Designing a minibinder against the molybdopterin synthase catalytic subunit

The starting design is a 68-residue minibinder that lays its fourth strand alongside a strand of the target, the molybdopterin synthase catalytic subunit from Pseudomonadota. All structures and binding effects described here come from computation, and none has been measured.

Target sequence: MGITKVIVRHEDFDVSREMEELRKGSGSAGAMVAFTGVVRNRNQGDDIFALTLEHYPGMTESAITAIADKARARWELDDIVVIHRVGRLEVGDQIVLCLVTSAHRGEAFEACEYIMDWLKTEAPFWKKEETPSGSRWVDARESDEKAKARWQ

Starting design: MKKEIYLLKLGEAIYIAVKEGNKLKMFDLNTQTEIYIESDKEIDIKKFVSFYAKFQEEGDVDLKLLNQ

Backbone model:
């Protein structure tokens, strides 16, 4: 049985160190898949040079944990690590790390993609974008998600 | 920081949990799965669990039901 690690923090993370920690742990045989998301500039009429991410401590982590649990119900996995940053991030900064290990690479790849797809819709983050013309909060449906996130 | 020990329900699962401020280490009693959570700020258990019971190391018990 593997470990699920869920961290939400301001500080950057070191992918190589996180991978090394998993290799040192029990049950490290098989495949390891790592995904990182990075802040990019957007050129659909707006250049972005920073994002600010906020969340509800505890609530965010529990939502991510629930996603990891669903992945374990679908695939035979060893370890799962999700580290998500919050606070102000600039273009090029790492946003999120998803590490998954399994005896089989196909399951590790599928689970990693599954977790990332569900993070976009289930993890309760607010996002504010900074552009040359000013700042704006993103996502018109956030009010409905906030109401559900308080007690779910 | 003080360690707090809980029996708690998160989603469908029941855990024994150890909380240290912004860190929560949980053990699922059914699947025997270990879960580590770390937040950027102190975790308030009552905001996201449907049930908890707090224990003391000397056997004291602080039982409270949430969201009944």
């Amino acid at each position: 049985m593997g470990i699920t690690k869920v961290i939400v923090r301001h500080e950057d993370f070191d992918v190589s160190r996180e991978m090394e920690e998993l290799r040192k742990g029990s049950g490290s045989a098989g495949a390891m898949v790592a995904f990182t998301g990075v802040v990019r500039n957007r050129n659909q009429g707006d250049d972005i040079f920073a994002l600010t991410l906020e969340h509800y401590p505890g609530m965010t982590e529990s939502a991510i944990t629930a996603i990891a649990d669903k992945a374990r119900a679908r695939w035979e996995l060893d370890d799962i690590v999700v580290i998500h940053r919050v606070g102000r991030l600039e273009v090029g900064d790492q946003i999120v790390l998803c590490l998954v290990t399994s005896a089989h690479r196909g399951e590790a790849f599928e689970a990693c993609e599954y977790i990332m797809d569900w993070l976009k819709t289930e993890a309760p983050f607010w996002k504010k974008e900074e552009t040359p013309s000013g700042s704006r909060w993103v996502d018109a449906r956030e009010s409905d998600e906030k109401a559900k996130a308080r007690w779910q | 920081m003080k360690k707090e020990i809980y029996l708690l329900k998160l989603g469908e699962a029941i855990y024994i949990a150890v909380k240290e401020g912004n860190k929560l280490k949980m053990f699922d009693l059914n699947t025997q799965t270990e879960i580590y959570i770390e937040s950027d700020k102190e975790i308030d258990i009552k905001k996201f669990v449907s049930f908890y019971a707090k224990f003391q190391e000397e056997g004291d018990v602080d039982l409270k039901l949430l969201n009944q």

The binder's Glu34, Tyr36, Glu38 and Asp40 make backbone hydrogen bonds with the target's Thr4, Val6 and Val8. The binder's Leu10, Ile35, Ile37, Ser39 and Phe48 meet a neighbouring target helix, around Glu61, Ser62 and Thr65. Every change below is made in the binder, on the best design so far.

1. Problem: Ile37 rests against the target's Glu61, while Asp40 hydrogen-bonds to its Val8 backbone and His55. What follows from changing isoleucine 37 to tyrosine and aspartate 40 to tyrosine? Solution: The pair is predicted to be strongly deleterious, and no reliable pose emerges. Two large rings may crowd the interface, though their effects cannot be separated.

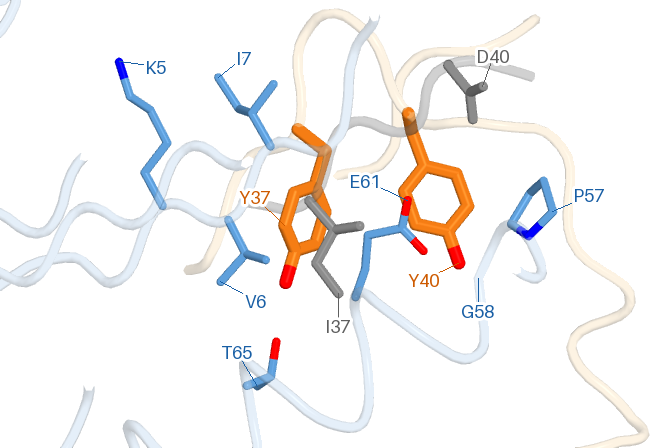
Tyrosines 37 and 40 overlaid on the earlier pose near target Val6 and Glu61, with old side chains gray, new ones orange and target residues blue. Only one of the repeated predictions is pictured each time, with dashes for its possible hydrogen bonds; the description keeps to bonds found in a majority of the models.

2. Problem: Ser39, in the loop after the fourth strand, hydrogen-bonds to the target's Glu61. How does serine 39 to asparagine fare? Solution: The mutant scores below the starting design, and its placement is uncertain. Asparagine can donate hydrogen bonds too, but its geometry may not suit this one.

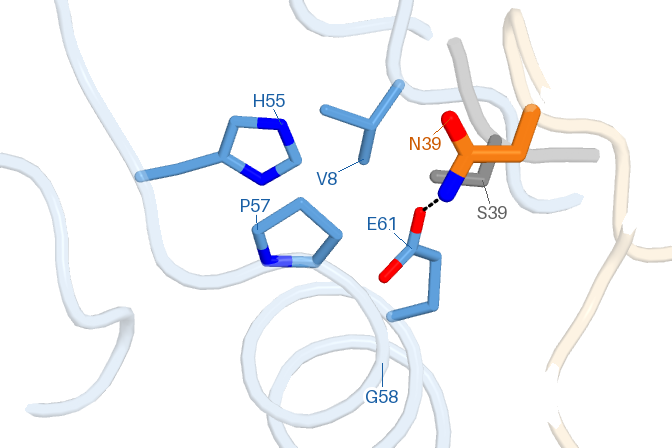
Serine 39 to asparagine, near target His55 and Glu61.

3. Problem: Tyr36 and Glu38 pair with the target strand and both touch its Ile7; Tyr36 also meets its Lys5. What about tyrosine 36 to glutamate with glutamate 38 to methionine? Solution: The modelled interaction gets much weaker, with no dependable pose. Backbone bonds need no particular side chain, so the lost ring or the shifted charge may be responsible.

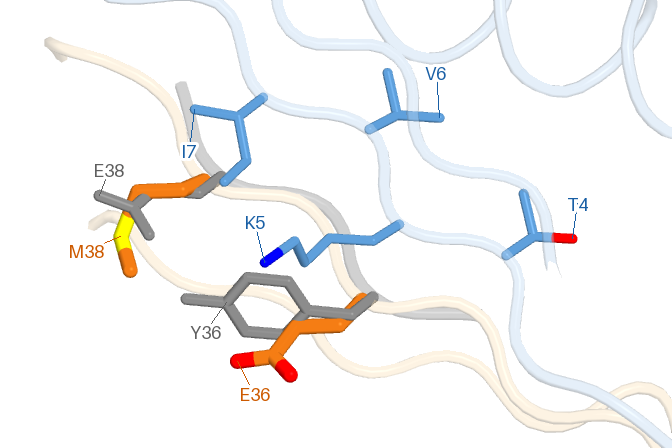
Glutamate 36 and methionine 38 overlaid on the earlier pose, beside target Lys5 and Ile7.

4. Problem: Tyr15 grazes the target's Asp69, and Ile35 sits against its Thr4 and Thr65. What do tyrosine 15 to lysine and isoleucine 35 to glutamine do together? Solution: This mutant scores far below the starting design and cannot be placed with confidence. Losing isoleucine's nonpolar contacts is a plausible cause, but Lys15 may contribute.

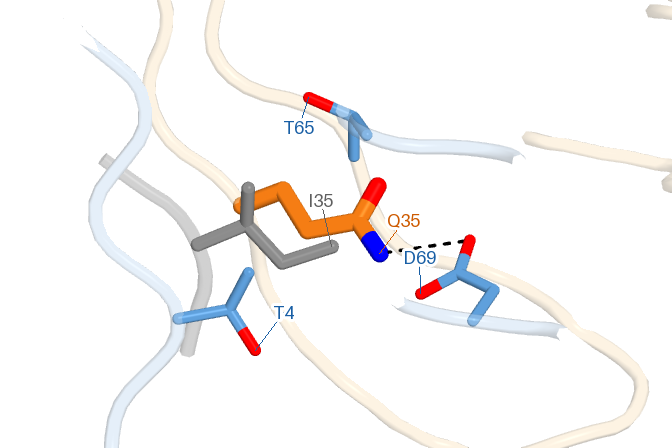
Isoleucine 35 to glutamine, near target Thr4, Thr65 and Asp69.

5. Problem: Glu38 lies against the target's Ile7, and Phe48, on the binder's helix, covers its Gly58, Met59 and Ser62. What comes of glutamate 38 to glutamine with phenylalanine 48 to valine? Solution: The combination is predicted to be highly deleterious, leaving the pose unresolved. One change removes a charge and the other a broad ring; either could matter.

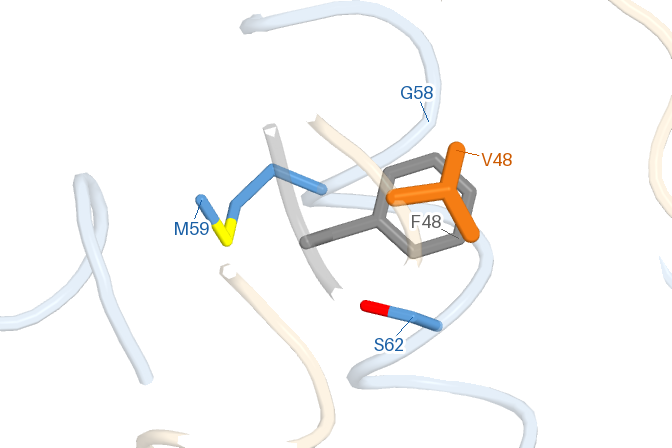
Phenylalanine 48 to valine overlaid on the earlier pose, by target Gly58, Met59 and Ser62.

6. Problem: With Phe48 again on the target's Gly58, Met59 and Ser62, what does phenylalanine 48 to tyrosine do? Solution: It is predicted to be about neutral and is not kept. The ring still meets Gly58 and Met59, and a hydrogen bond forms to the target's Pro57 backbone, perhaps offsetting the lost Ser62 contact.

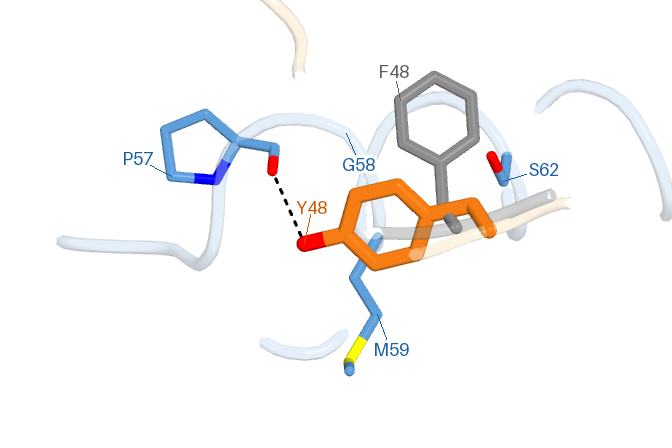
Phenylalanine 48 to tyrosine, near target Pro57, Gly58, Met59 and Ser62.

7. Problem: Ile37 leans on the target's Glu61. What is the effect of isoleucine 37 to glutamate? Solution: The modelled interaction becomes far weaker, and no trustworthy pose remains. The change probably trades nonpolar packing for repulsion between two carboxylates.

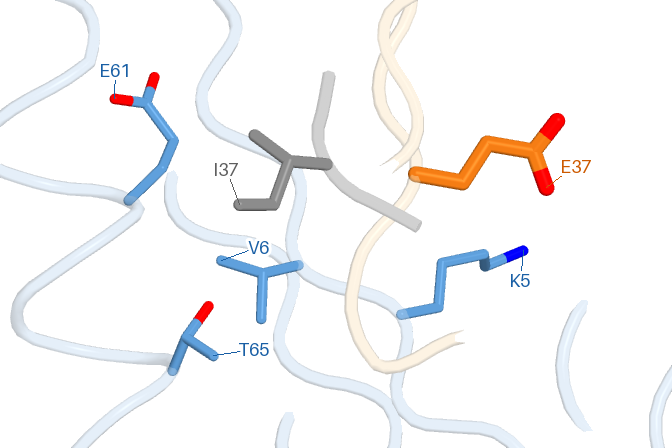
Isoleucine 37 to glutamate overlaid on the earlier pose, near target Val6, Glu61 and Thr65.

8. Problem: Val18 has no steady target contact, and Thr33 only brushes the target's Gly2. How do valine 18 to isoleucine and threonine 33 to arginine fare? Solution: The mutant scores far above the starting design, and both changes carry forward. Arg33 lies against the target's Met1 and Arg72, despite the like charge, and hydrogen-bonds to the Gly2 backbone. Its reach may extend the interface, while Ile18, still without steady contact, could help the fold; neither is tested alone.

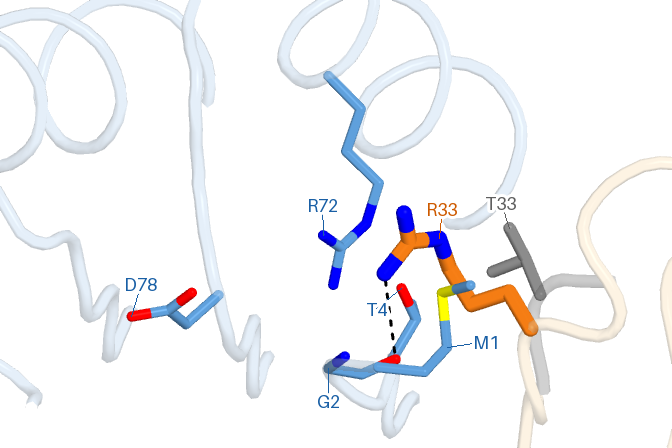
Threonine 33 to arginine, near target Met1, Gly2 and Arg72.

9. Problem: Lys25, on the third strand, makes no lasting target contact. What happens with lysine 25 to threonine? Solution: The change is predicted to be beneficial and is kept. Thr25 makes no lasting contact either, and the binder's Leu10 leaves the target's Ser62, so contacts do not explain the gain. Threonine's preference for strands might.

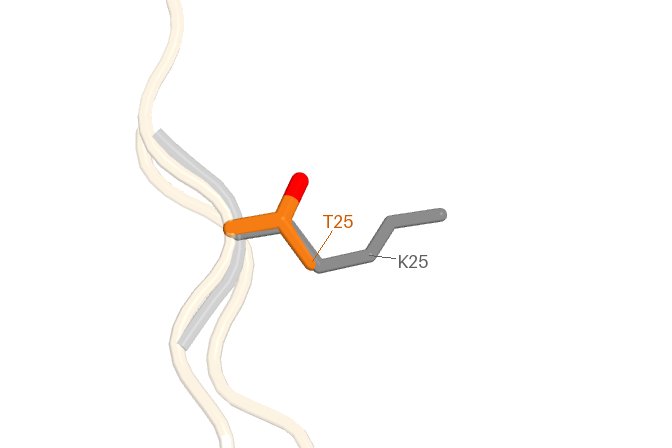
Lysine 25 to threonine, with no target residue close enough to draw.

10. Problem: Glu38 pairs with the target's Val6 and Val8 and touches its Ile7. What does glutamate 38 to histidine do? Solution: The mutant scores far below the best design so far, without a convincing pose. This single change suggests that the side chain matters here, possibly through its negative charge.

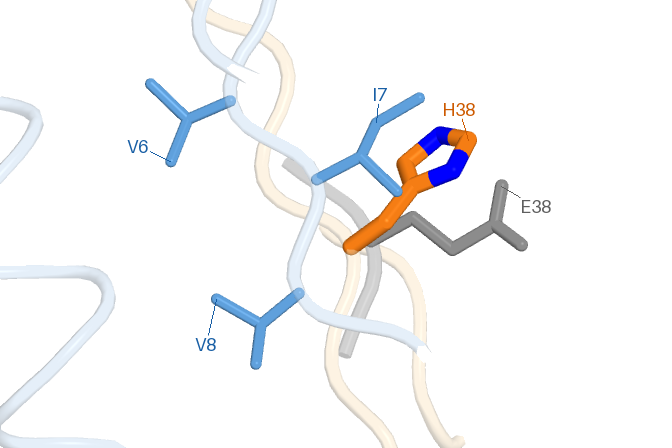
Glutamate 38 to histidine overlaid on the earlier pose, beside target Val6, Ile7 and Val8.

11. Problem: At the same position over the target's Ile7, how does glutamate 38 to lysine compare? Solution: The modelled interaction is much weaker and the placement unreliable. The target's Arg9 is nearby and may favor an acid, which would fit all the replacements tried here.

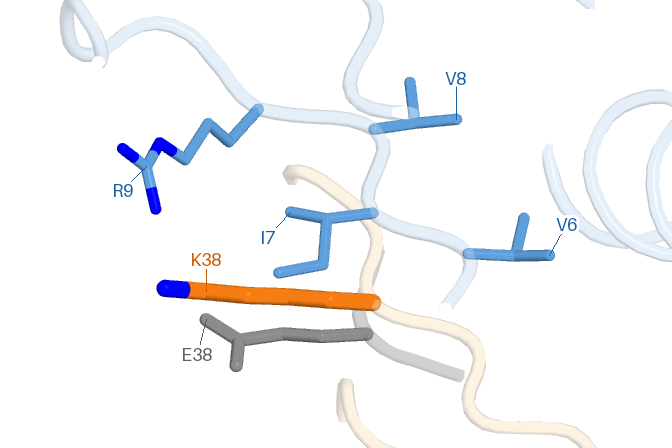
Glutamate 38 to lysine overlaid on the earlier pose, near target Ile7 and Arg9.

12. Problem: Ser39 touches and hydrogen-bonds to the target's Glu61. What follows from serine 39 to isoleucine? Solution: The change is predicted to be strongly deleterious, with no clear pose. A branched hydrocarbon cannot replace the hydroxyl's bond and probably sits poorly beside a carboxylate.

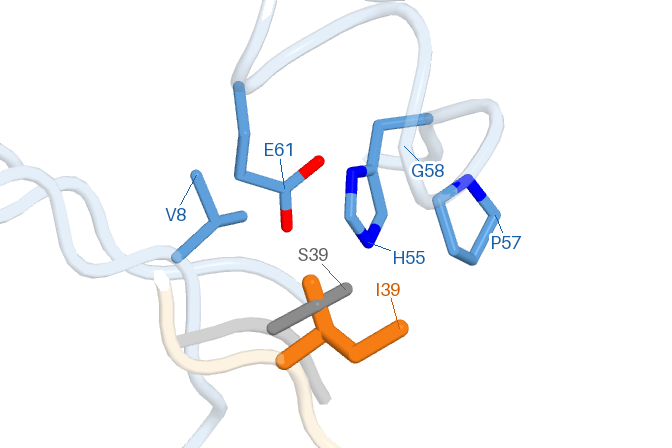
Serine 39 to isoleucine, near target Pro57 and Glu61.

13. Problem: Ile35 spans the target's Thr4 and Thr65. How does isoleucine 35 to threonine fare? Solution: It scores below the best design so far. Thr35 keeps Thr4 but loses Thr65, and other contacts shift, with the binder's Leu10 moving from the target's Thr65 to Ser62. Bridging strand and helix seems to need isoleucine's nonpolar bulk.

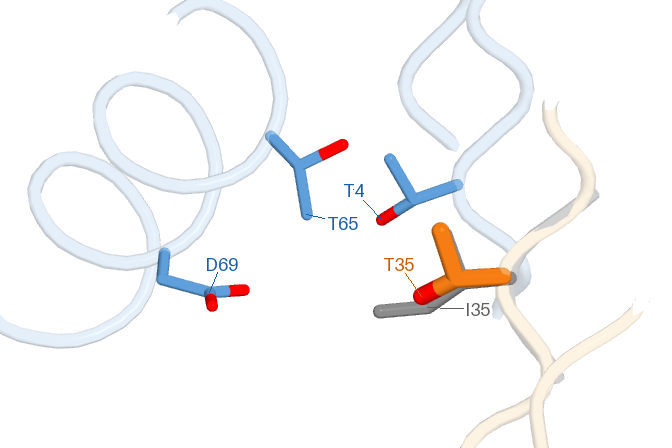
Isoleucine 35 to threonine, near target Thr4 and Thr65.

14. Problem: Gln32 just reaches the target's Met1, while Tyr36 pairs with the target strand and lies along its Lys5. What about glutamine 32 to arginine with tyrosine 36 to asparagine? Solution: The modelled interaction weakens sharply, and the pose is in doubt. Both mutants lacking the Tyr36 ring fare poorly, hinting that it matters, but each carries another change.

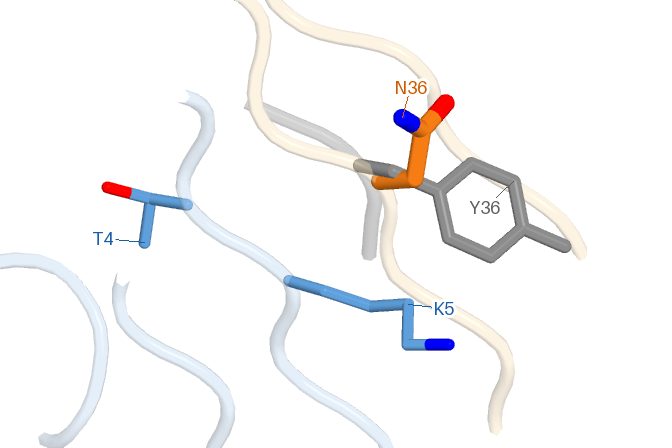
Tyrosine 36 to asparagine overlaid on the earlier pose, beside target Thr4 and Lys5.

15. Problem: Ile37 touches the target's Glu61 from within the paired strand. What does isoleucine 37 to proline do? Solution: It is predicted to be severely deleterious, and no settled pose appears. Besides losing isoleucine's packing, proline lacks a backbone NH and likely distorts the strand.

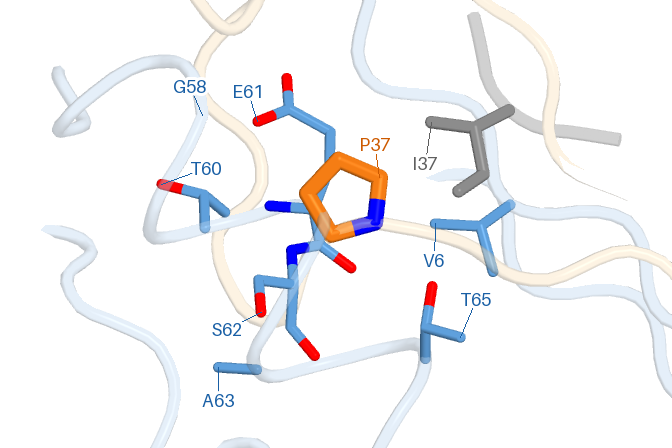
Isoleucine 37 to proline overlaid on the earlier pose, near target Val6 and Glu61.

16. Problem: Ser39 still hydrogen-bonds to the target's Glu61. What comes of serine 39 to glutamine? Solution: The mutant scores far above the best design so far and replaces it. Gln39 keeps the Glu61 bond. The binder's Glu38 gains a salt bridge to Arg9, Tyr36 regains Ile7, and Glu34 pairs with Gly2, although Arg33 loses its Gly2 bond, Tyr15 its Asp69 bond and Leu10 its Thr65 contact. Longer and more flexible than asparagine, glutamine may hold Glu61 while letting the strand settle.

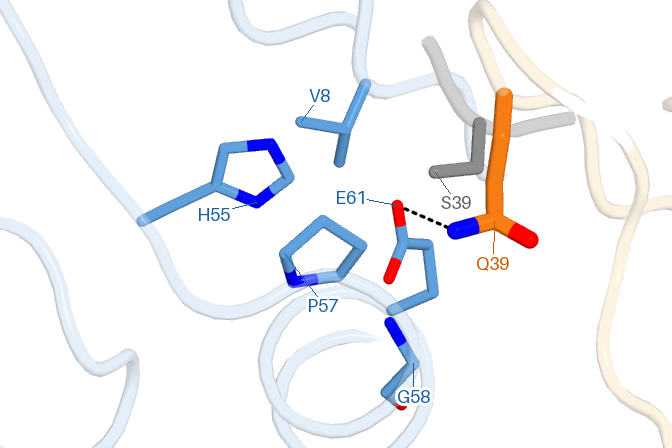
Serine 39 to glutamine, near target Val8, Pro57 and Glu61.

17. Problem: Asp40 now touches the target's Arg9 and hydrogen-bonds to its His10, backbone included. How does aspartate 40 to threonine fare? Solution: The modelled interaction gets far weaker, with no credible pose. Threonine, like the earlier tyrosine, lacks the compact carboxylate that appears to suit this spot.

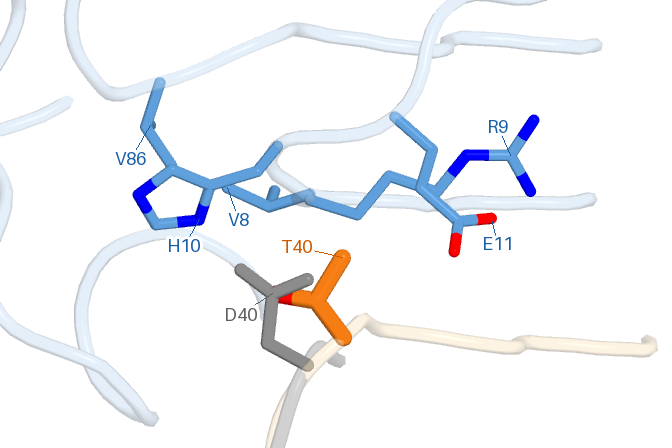
Aspartate 40 to threonine overlaid on the earlier pose, near target Arg9 and His10.

18. Problem: Asp40 meets the target's Arg9 and His10, whereas Lys46 has no steady target contact. What if aspartate 40 to threonine comes with lysine 46 to glutamate? Solution: The pair scores far below the best design so far and gives no secure pose. Thr40 alone is enough for such a drop, so Glu46's own effect is unclear.

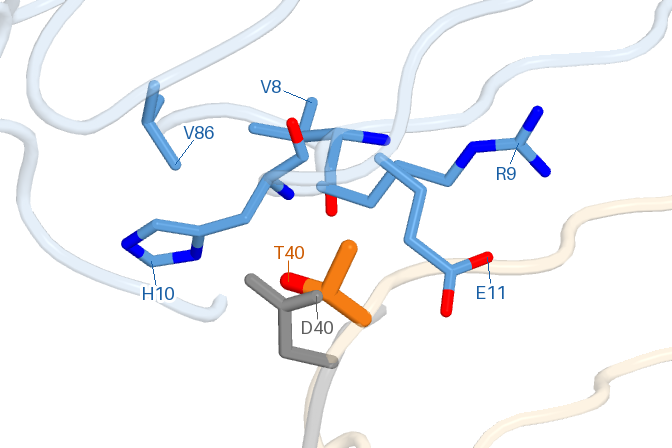
Aspartate 40 to threonine overlaid on the earlier pose, near target Arg9, His10 and Val86.

The best design overall is mutant 16, carrying Ile18, Thr25, Arg33 and Gln39. It scores far above the start, and its interface is predicted with confidence.

Final design: MKKEIYLLKLGEAIYIAIKEGNKLTMFDLNTQREIYIEQDKEIDIKKFVSFYAKFQEEGDVDLKLLNQ

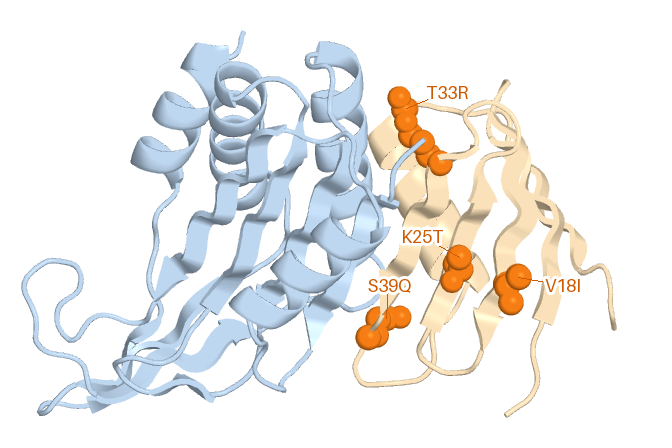
The final complex, with the target pale blue, the binder pale orange and side chains that differ from the start as orange spheres.

The predictions favor a binder whose residues 34 to 38 pair with the target strand from Gly2 to Val8. Along it they favor isoleucines at 35 and 37 facing the target's Thr65 and Glu61, probably an aromatic ring at 36 over Lys5 and Ile7, and glutamate at 38 near Arg9. In the following loop, they prefer glutamine at 39 to hydrogen-bond with Glu61, and aspartate at 40 for His10. Arg33 and Ile18 are supported only as a pair, and Thr25 seems to help indirectly.

The binder's helix supplies aromatic cover for the target surface from Tyr56 to Ala66 through Phe48, Phe51, Tyr52 and Phe55, while Tyr52 and Gln56 hydrogen-bond to the target's Asp69. Of these, only position 48 is varied, and it accepts tyrosine. The predictions argue against proline or an acid at 37, smaller or polar residues at 35, asparagine or isoleucine at 39, and giving up the acids at 38 and 40.